The chemical problem at this site is to cover exposed hydrocarbon while accommodating the polar groups around it. The target, fructose PTS transporter subunit IIB from Tissierellia, presents leucine, isoleucine and valine on a helix and nearby loops, bordered by glutamates.

Target sequence: MNILAVTSCPLGIVCTNLAKEALEQAAKQANVNIKVETQGIFIENEITSSDIKKAKAVILTNDGPIDGKERFEGLPVIYVSCKDIIQNSLNIIKNIK

Starting minibinder: SRIERLKRRIRRAVARKGDFRELLERVVDRLIDKYLKRLKSGSLSEDKLVEILENMIEEIEDF

Backbone model:
Amino acid sequence: MNILAVTSCPLGIVCTNLAKEALEQAAKQANVNIKVETQGIFIENEITSSDIKKAKAVILTNDGPIDGKERFEGLPVIYVSCKDIIQNSLNIIKNIK
Amino acid sequence: SRIERLKRRIRRAVARKGDFRELLERVVDRLIDKYLKRLKSGSLSEDKLVEILENMIEEIEDF
């Protein structure tokens, strides 16, 4: 199972990257493939159209600006805060089915 | 230096955190290393790095 995520937060530095790390660790534990794009000071690990074609769902943070949300039209979207991801990433990943 | 003082302030702010301290330490260390590499390569100015480190302290203290 392949999932995507885009993390962002108001300052785009610490919380954005904490959420990414938490999601990657949770996906590893759940044996799920994840690609996380961070939209912080720089946009890193940008999600491509090929990634979208393979994905089952996308997780978007809801506490900062996210560019390019239209890329995910037609894909199930899960909105969560960065803090909720950091505290609860494994349950978030496991509930995608 | 300004950068060394800010790095010490960041580490103190992280040390005050409870449940997420280890994850936060790892992420913060990785971010600082990444931005220092950009400074060395010339793709980030010292003034911008200072601003980034100040913003990191604010995020950590609010977390």

The binder faced this surface mainly with its second and third helices. Every edit below was made in the binder. All structures and binding outcomes were computed by a prediction model, and none was measured.

## Round 1

Changing glutamate 58 to alanine and phenylalanine 63 to tyrosine was predicted to be unfavorable for binding. Ala58 gave up a marginal contact with target Leu11. At the binder's tip, Tyr63 kept target Cys15 and Ile86 but lost Leu18. Its hydroxyl may have suited that nonpolar patch poorly, though neither edit was tested alone. The starting sequence remained the working design.

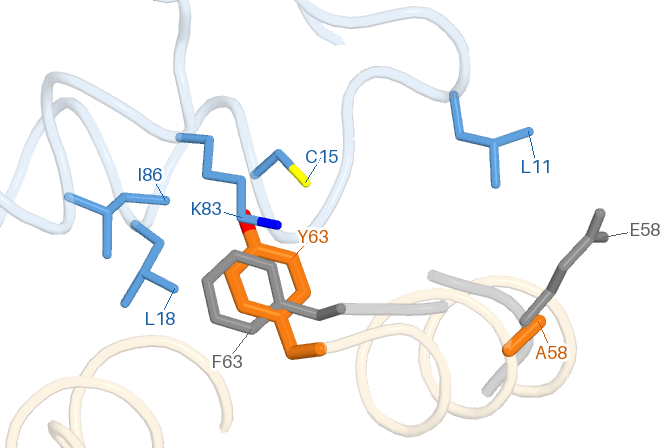
Edits at 58 and 63 near target Leu11, Cys15, Leu18 and Ile86, with old side chains gray, new ones orange and target residues blue. The close-ups each come from a single predicted structure, whose polar contacts are dashed; the text counts only contacts that most of the models share.

## Round 2

Leucine 24 to phenylalanine, arginine 38 to lysine and isoleucine 60 to leucine were a predicted wash. Phe24 still covered target Leu18, but Lys38 let go of target Phe42 and Leu60 only grazed target Val14. Binder Glu59 gained a hydrogen bond to the backbone of target Ile13, perhaps offsetting those losses. Nothing was kept.

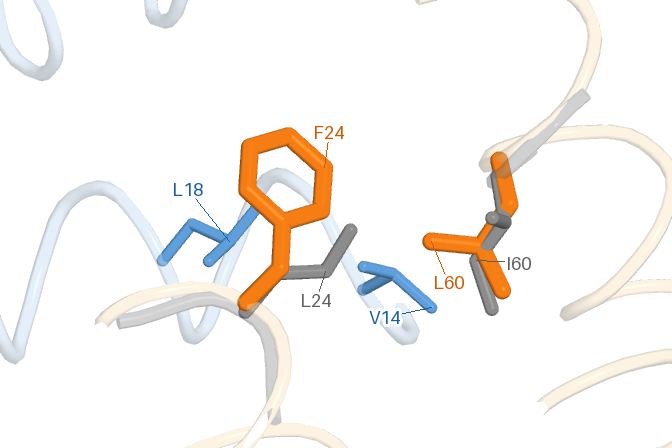
Phe24 and Leu60 edits beside target Val14 and Leu18.

## Round 3

With phenylalanine 20 to tyrosine, leucine 31 to arginine and methionine 56 to valine, modelled binding got far worse. Arg31 formed a salt bridge with target Glu44 but left Ile13. The shorter Val56 no longer reached target Val14, binder Ile60 lost it too, and Tyr20 lost target Gln87. The new charge pair apparently could not repay the missing nonpolar cover, and the set was dropped.

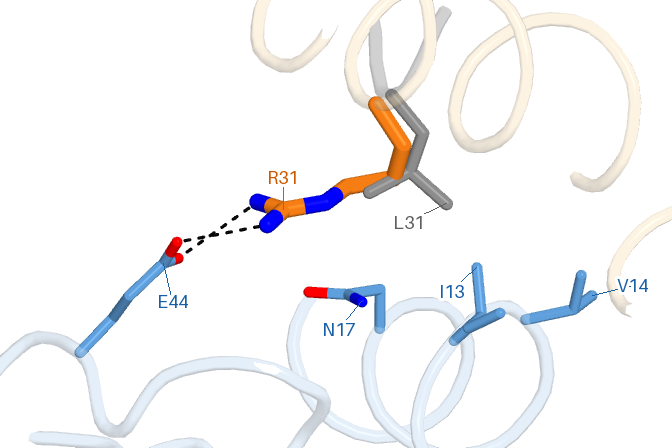
The Arg31 edit among target Ile13, Val14, Asn17 and Glu44.

## Round 4

Leucine 24 to methionine improved predicted binding over the working design. Both side chains lay against target Leu18, where flexible methionine may have fitted more comfortably. Binder Glu59 again bonded to the backbone of target Ile13, but that had brought no net gain in round 2, so the contacts only partly explain the result. Met24 was carried forward.

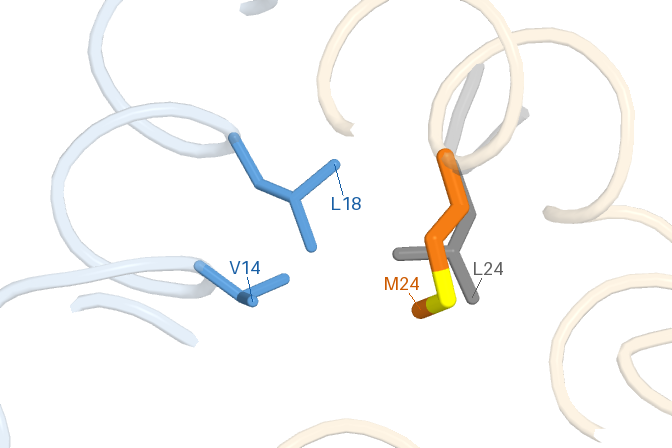
The Met24 edit near target Val14 and Leu18.

## Round 5

Lysine 37 to arginine probably left the binder holding the target just as tightly. Neither residue on helix 2 made a lasting target contact, and the charge was unchanged. Lys37 stayed.

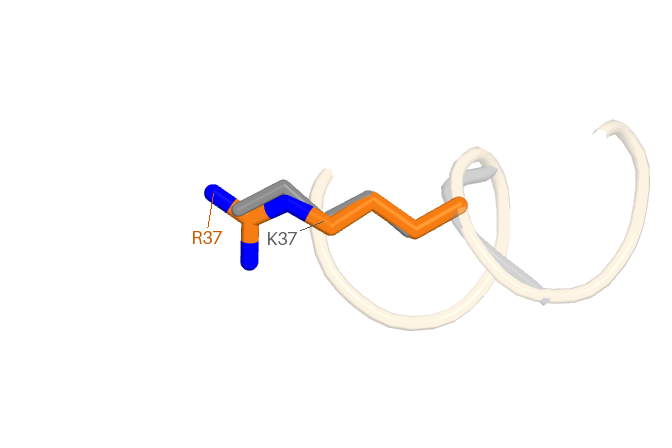
The Arg37 edit, with no target residue close enough to draw.

## Round 6

Changing glutamate 25 to alanine left expected binding essentially untouched. This helix 2 position stayed clear of the target either way, so removing its charge cost no interaction there. The edit was not adopted.

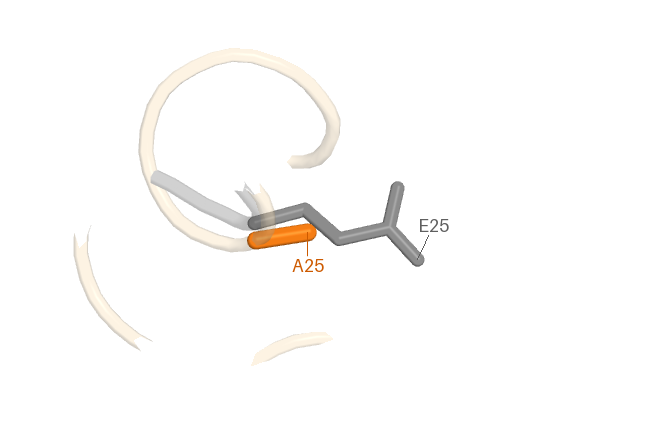
The Ala25 edit, with no target residue in drawing range.

## Round 7

Leucine 23 to isoleucine, leucine 31 to phenylalanine and lysine 34 to leucine were strongly unfavorable in the prediction. The original residues had touched target Leu18 and Glu21, covered Ile13 and Asn17, and paired with Glu44, respectively. The variant could not be placed reliably on the target, so its contacts are unknown. Reshaping two packing residues while removing a salt bridge may have been too much, and all were discarded.

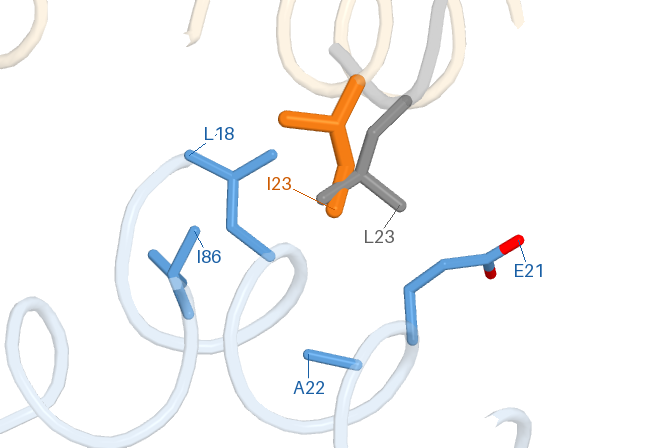
The Ile23 edit near target Leu18, Glu21, Ala22 and Ile86.

## Round 8

Glutamate 22 to proline, leucine 39 to tyrosine and glutamate 58 to isoleucine gave a predicted gain. Positions 22 and 39 stayed off the target, while Ile58 settled against target Leu11, which the glutamate had only brushed. That hydrophobic pairing is the likeliest explanation, though the other edits could have influenced the binder's shape. All three entered the working design.

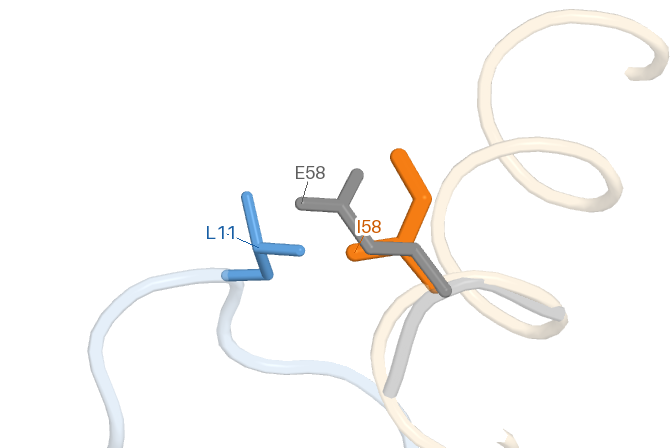
The Ile58 edit beside target Leu11.

## Round 9

With phenylalanine 20 to isoleucine and arginine 38 to methionine, computed binding got better. Ile20 kept target Ile86 while releasing Gln87. Met38 lay against target Phe42 as arginine had, but offered the ring an uncharged side chain that is cheaper to bury. Either edit could have been responsible, and both were kept.

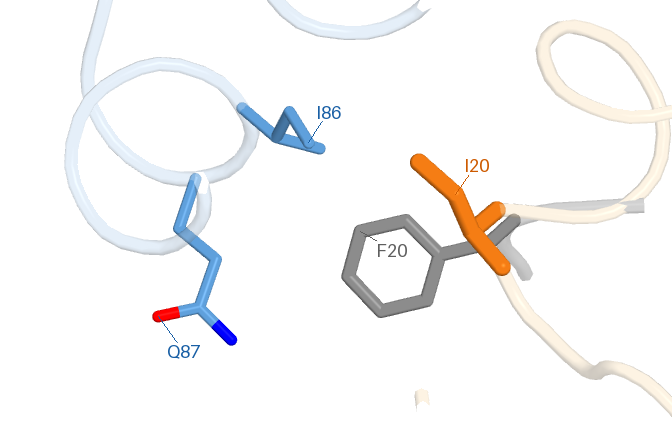
The Ile20 edit near target Ile86 and Gln87.

## Round 10

Leucine 23 to tryptophan and valine 27 to lysine sharply reduced predicted binding. Trp23 reached target Ile86, and Lys27 lost target Asn17 while forming a salt bridge with Glu21. Meanwhile, binder Ile20, Met24 and Leu31 lost target Ile86, Leu18 and Ile13, respectively. The larger side chains seem to have displaced helix 2, and neither was retained.

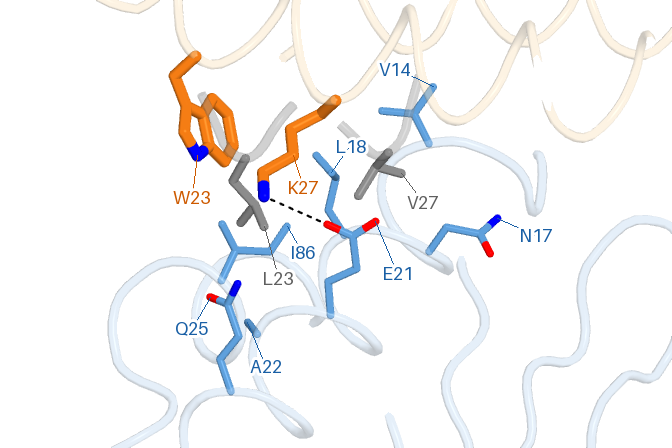
Trp23 and Lys27 edits near target Asn17, Leu18, Glu21 and Ile86.

## Round 11

Glutamate 51 to threonine likely left the binder's grip much as it was. Neither side chain at this helix 3 position engaged the target consistently, and Glu51 remained.

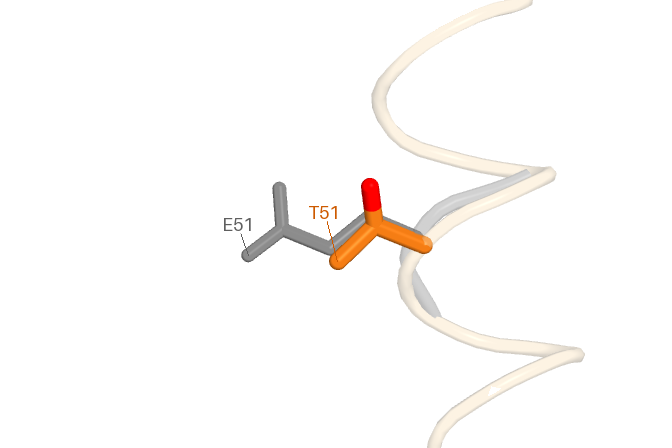
The Thr51 edit, with no target residue near enough to show.

## Round 12

After leucine 49 to histidine, expected binding was about the same. Also on helix 3, this position had no persistent target partner whether nonpolar or polar. The working design kept Leu49.

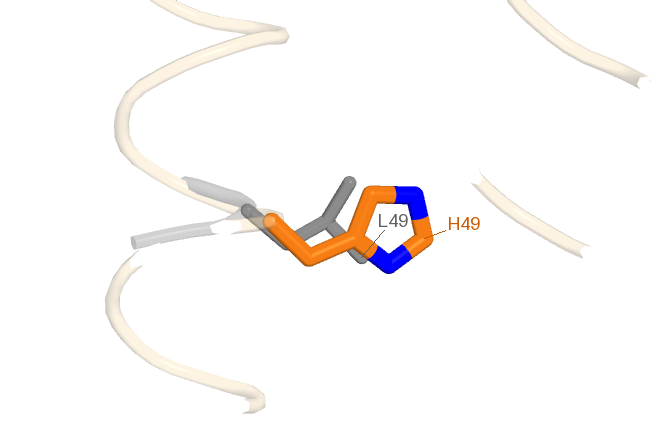
The His49 edit, with no target residue within drawing distance.

## Round 13

Asparagine 55 to serine and isoleucine 60 to asparagine were predicted to be highly unfavorable. The small Ser55 only skimmed target Leu11 and Ile13, and polar Asn60 scarcely met target Val14. Binder Ile20 also lost target Ile86. Looser packing along helix 3 plausibly outweighed a new hydrogen bond from binder Arg26 to target Gln25, and the pair was dropped.

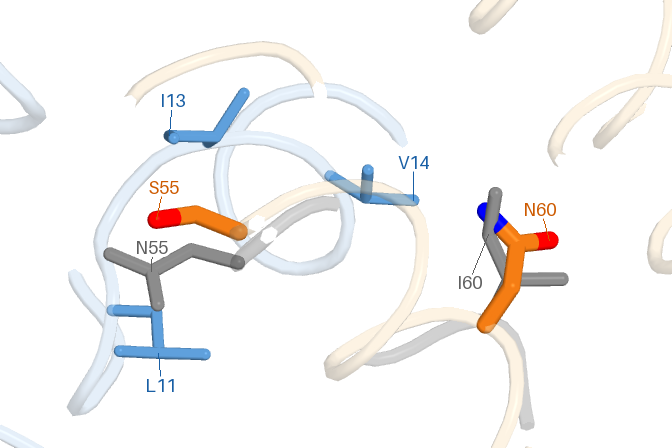
Ser55 and Asn60 edits beside target Leu11, Ile13 and Val14.

## Round 14

Leucine 31 to phenylalanine and tyrosine 35 to glutamine produced a large modelled loss. Phe31 kept target Ile13 but traded Val14 and Asn17 for Ile41, which Gln35 no longer touched. Binder Ile20, Met38 and Ile52 lost contacts as well. Phe31 had now appeared in two very poor variants, suggesting a shape mismatch, although it was never tested alone. Neither edit was kept.

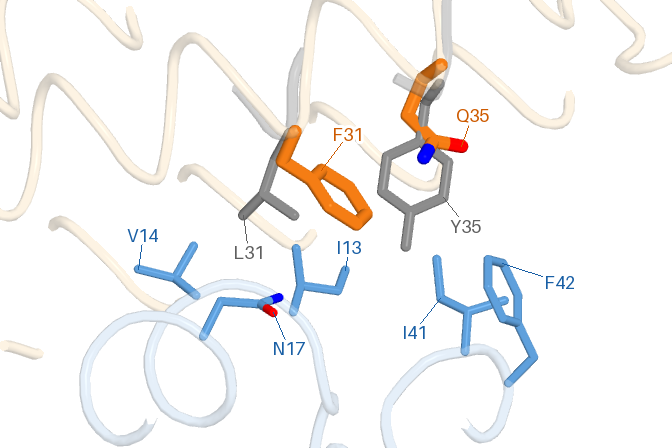
Phe31 and Gln35 edits among target Ile13, Val14, Asn17, Ile41 and Phe42.

## Round 15

With leucine 23 to phenylalanine, predicted binding stayed about where it was. The ring kept target Leu18 and Glu21 and added Ala22, while binder Leu31 lost target Val14. There was apparently room for an aromatic here, so bulk at 23 need not explain round 10. Leu23 stayed.

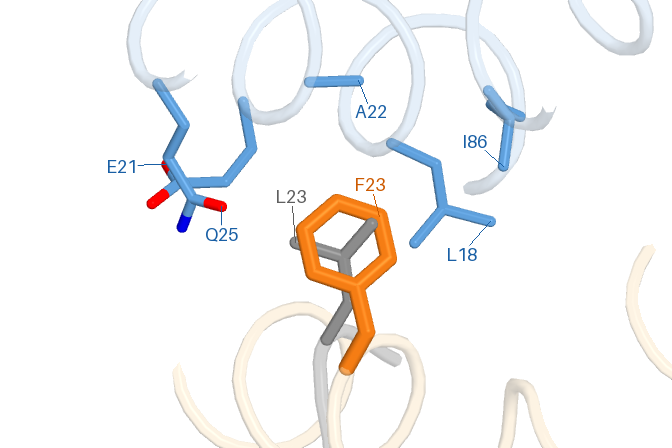
The Phe23 edit near target Leu18, Glu21 and Ala22.

## Round 16

Phenylalanine 63 to methionine gave computed binding comparable to the working design. Met63 kept target Cys15 and exchanged Lys83 and Ile86 for Val14 and Leu18. The tip seemed able to use either nonpolar surface without needing a ring. Phe63 was retained.

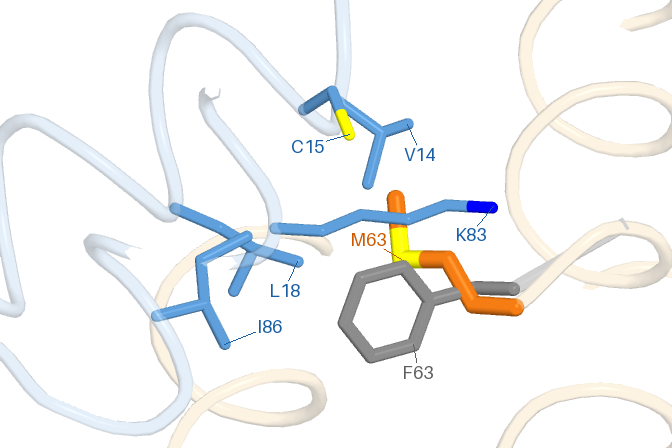
The Met63 edit among target Val14, Cys15, Leu18, Lys83 and Ile86.

## Round 17

Isoleucine 20 to asparagine, aspartate 29 to glutamate and aspartate 33 to alanine probably left the binder holding less tightly. Positions 29 and 33 stayed away from the target, while Asn20 kept only slight contact with target Ile86. An amide facing hydrocarbon is the leading suspect. The set was dropped.

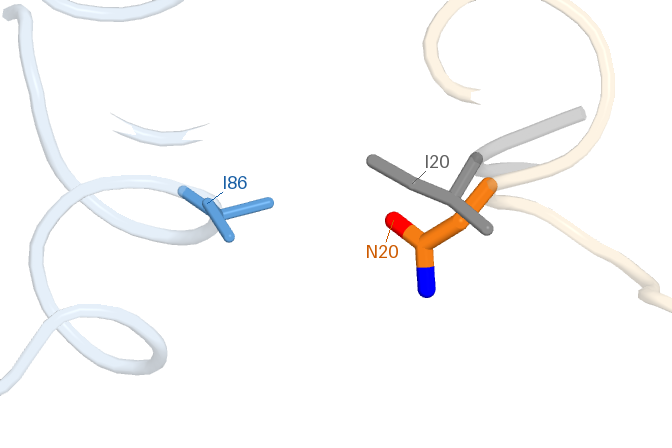
The Asn20 edit beside target Ile86.

## Round 18

Methionine 56 to leucine and glutamate 59 to valine severely compromised expected binding. Met56 had covered target Ile13 and Val14. Glu59 had lain against target Leu11, Ile13 and Val14 while hydrogen bonding to the backbone of Ile13, Val14 and Cys15. The variant had no dependable binding arrangement to inspect. Backbone NH groups at the start of a helix suit a carboxylate, which valine cannot imitate, though Leu56 may share the blame. Both edits were discarded.

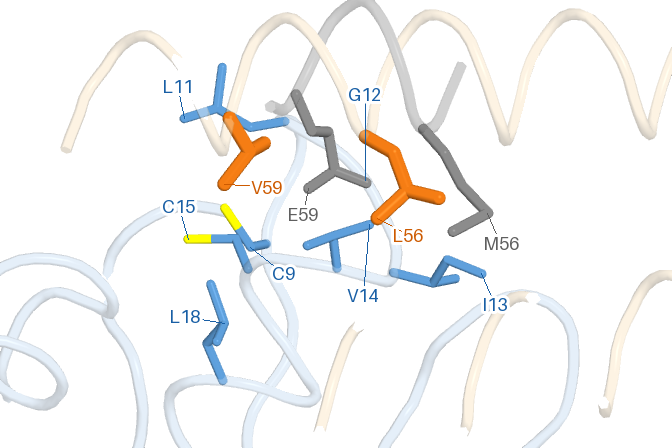
Leu56 and Val59 edits near target Leu11, Ile13, Val14 and Cys15.

## Round 19

Arginine 26 to isoleucine and isoleucine 52 to serine had an unfavorable predicted effect. Ile26 gave up the salt bridge with target Glu21, and Ser52 barely reached target Ile13 and Ile41. Binder Tyr35 picked up target Ile13, but apparently could not make up for the lost charge pair and thinner packing. Neither edit was adopted.

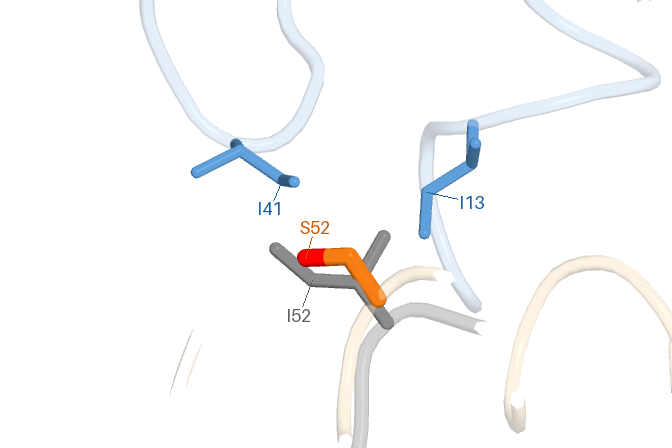
The Ser52 edit beside target Ile13 and Ile41.

## The resulting design

The best design came from round 9 and carried Ile20, Pro22, Met24, Met38, Tyr39 and Ile58. Its predicted binding was far better than at the start, and its interface was modelled with confidence.

Final sequence: SRIERLKRRIRRAVARKGDIRPLMERVVDRLIDKYLKMYKSGSLSEDKLVEILENMIIEIEDF

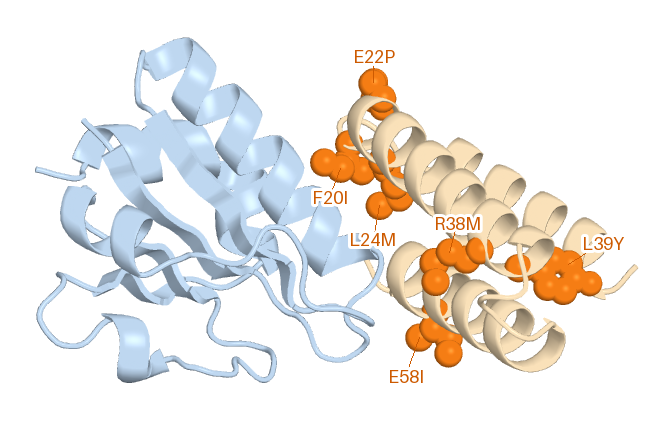
The final complex, with the target pale blue, the binder pale orange and side chains that differ from the start as orange spheres.

The predictions favored close nonpolar cover across the site. On the binder, that meant Ile20 against target Ile86; Leu23, Met24 and Val27 around target Leu18; Leu31, Ile52, Met56 and Ile60 over target Ile13 and Val14; and Tyr35 and Met38 against target Ile41 and Phe42. Binder Ile58 joined Asn55 at target Leu11. Position 23 accepted leucine or phenylalanine, and 63 phenylalanine or methionine.

The favored designs also kept binder Glu59 against the backbone of target residues 13 to 15, Arg26 and Arg30 paired with target Glu21, and Lys34 paired with target Glu44. Lone edits away from the interface made little difference. With the caution that the losses all came from combined edits, the predictions argued against removing those polar anchors, putting small or polar residues in place of hydrophobic ones at 20, 52 or 60, using phenylalanine at 31, or trading the packing at 27 or 31 for another salt bridge.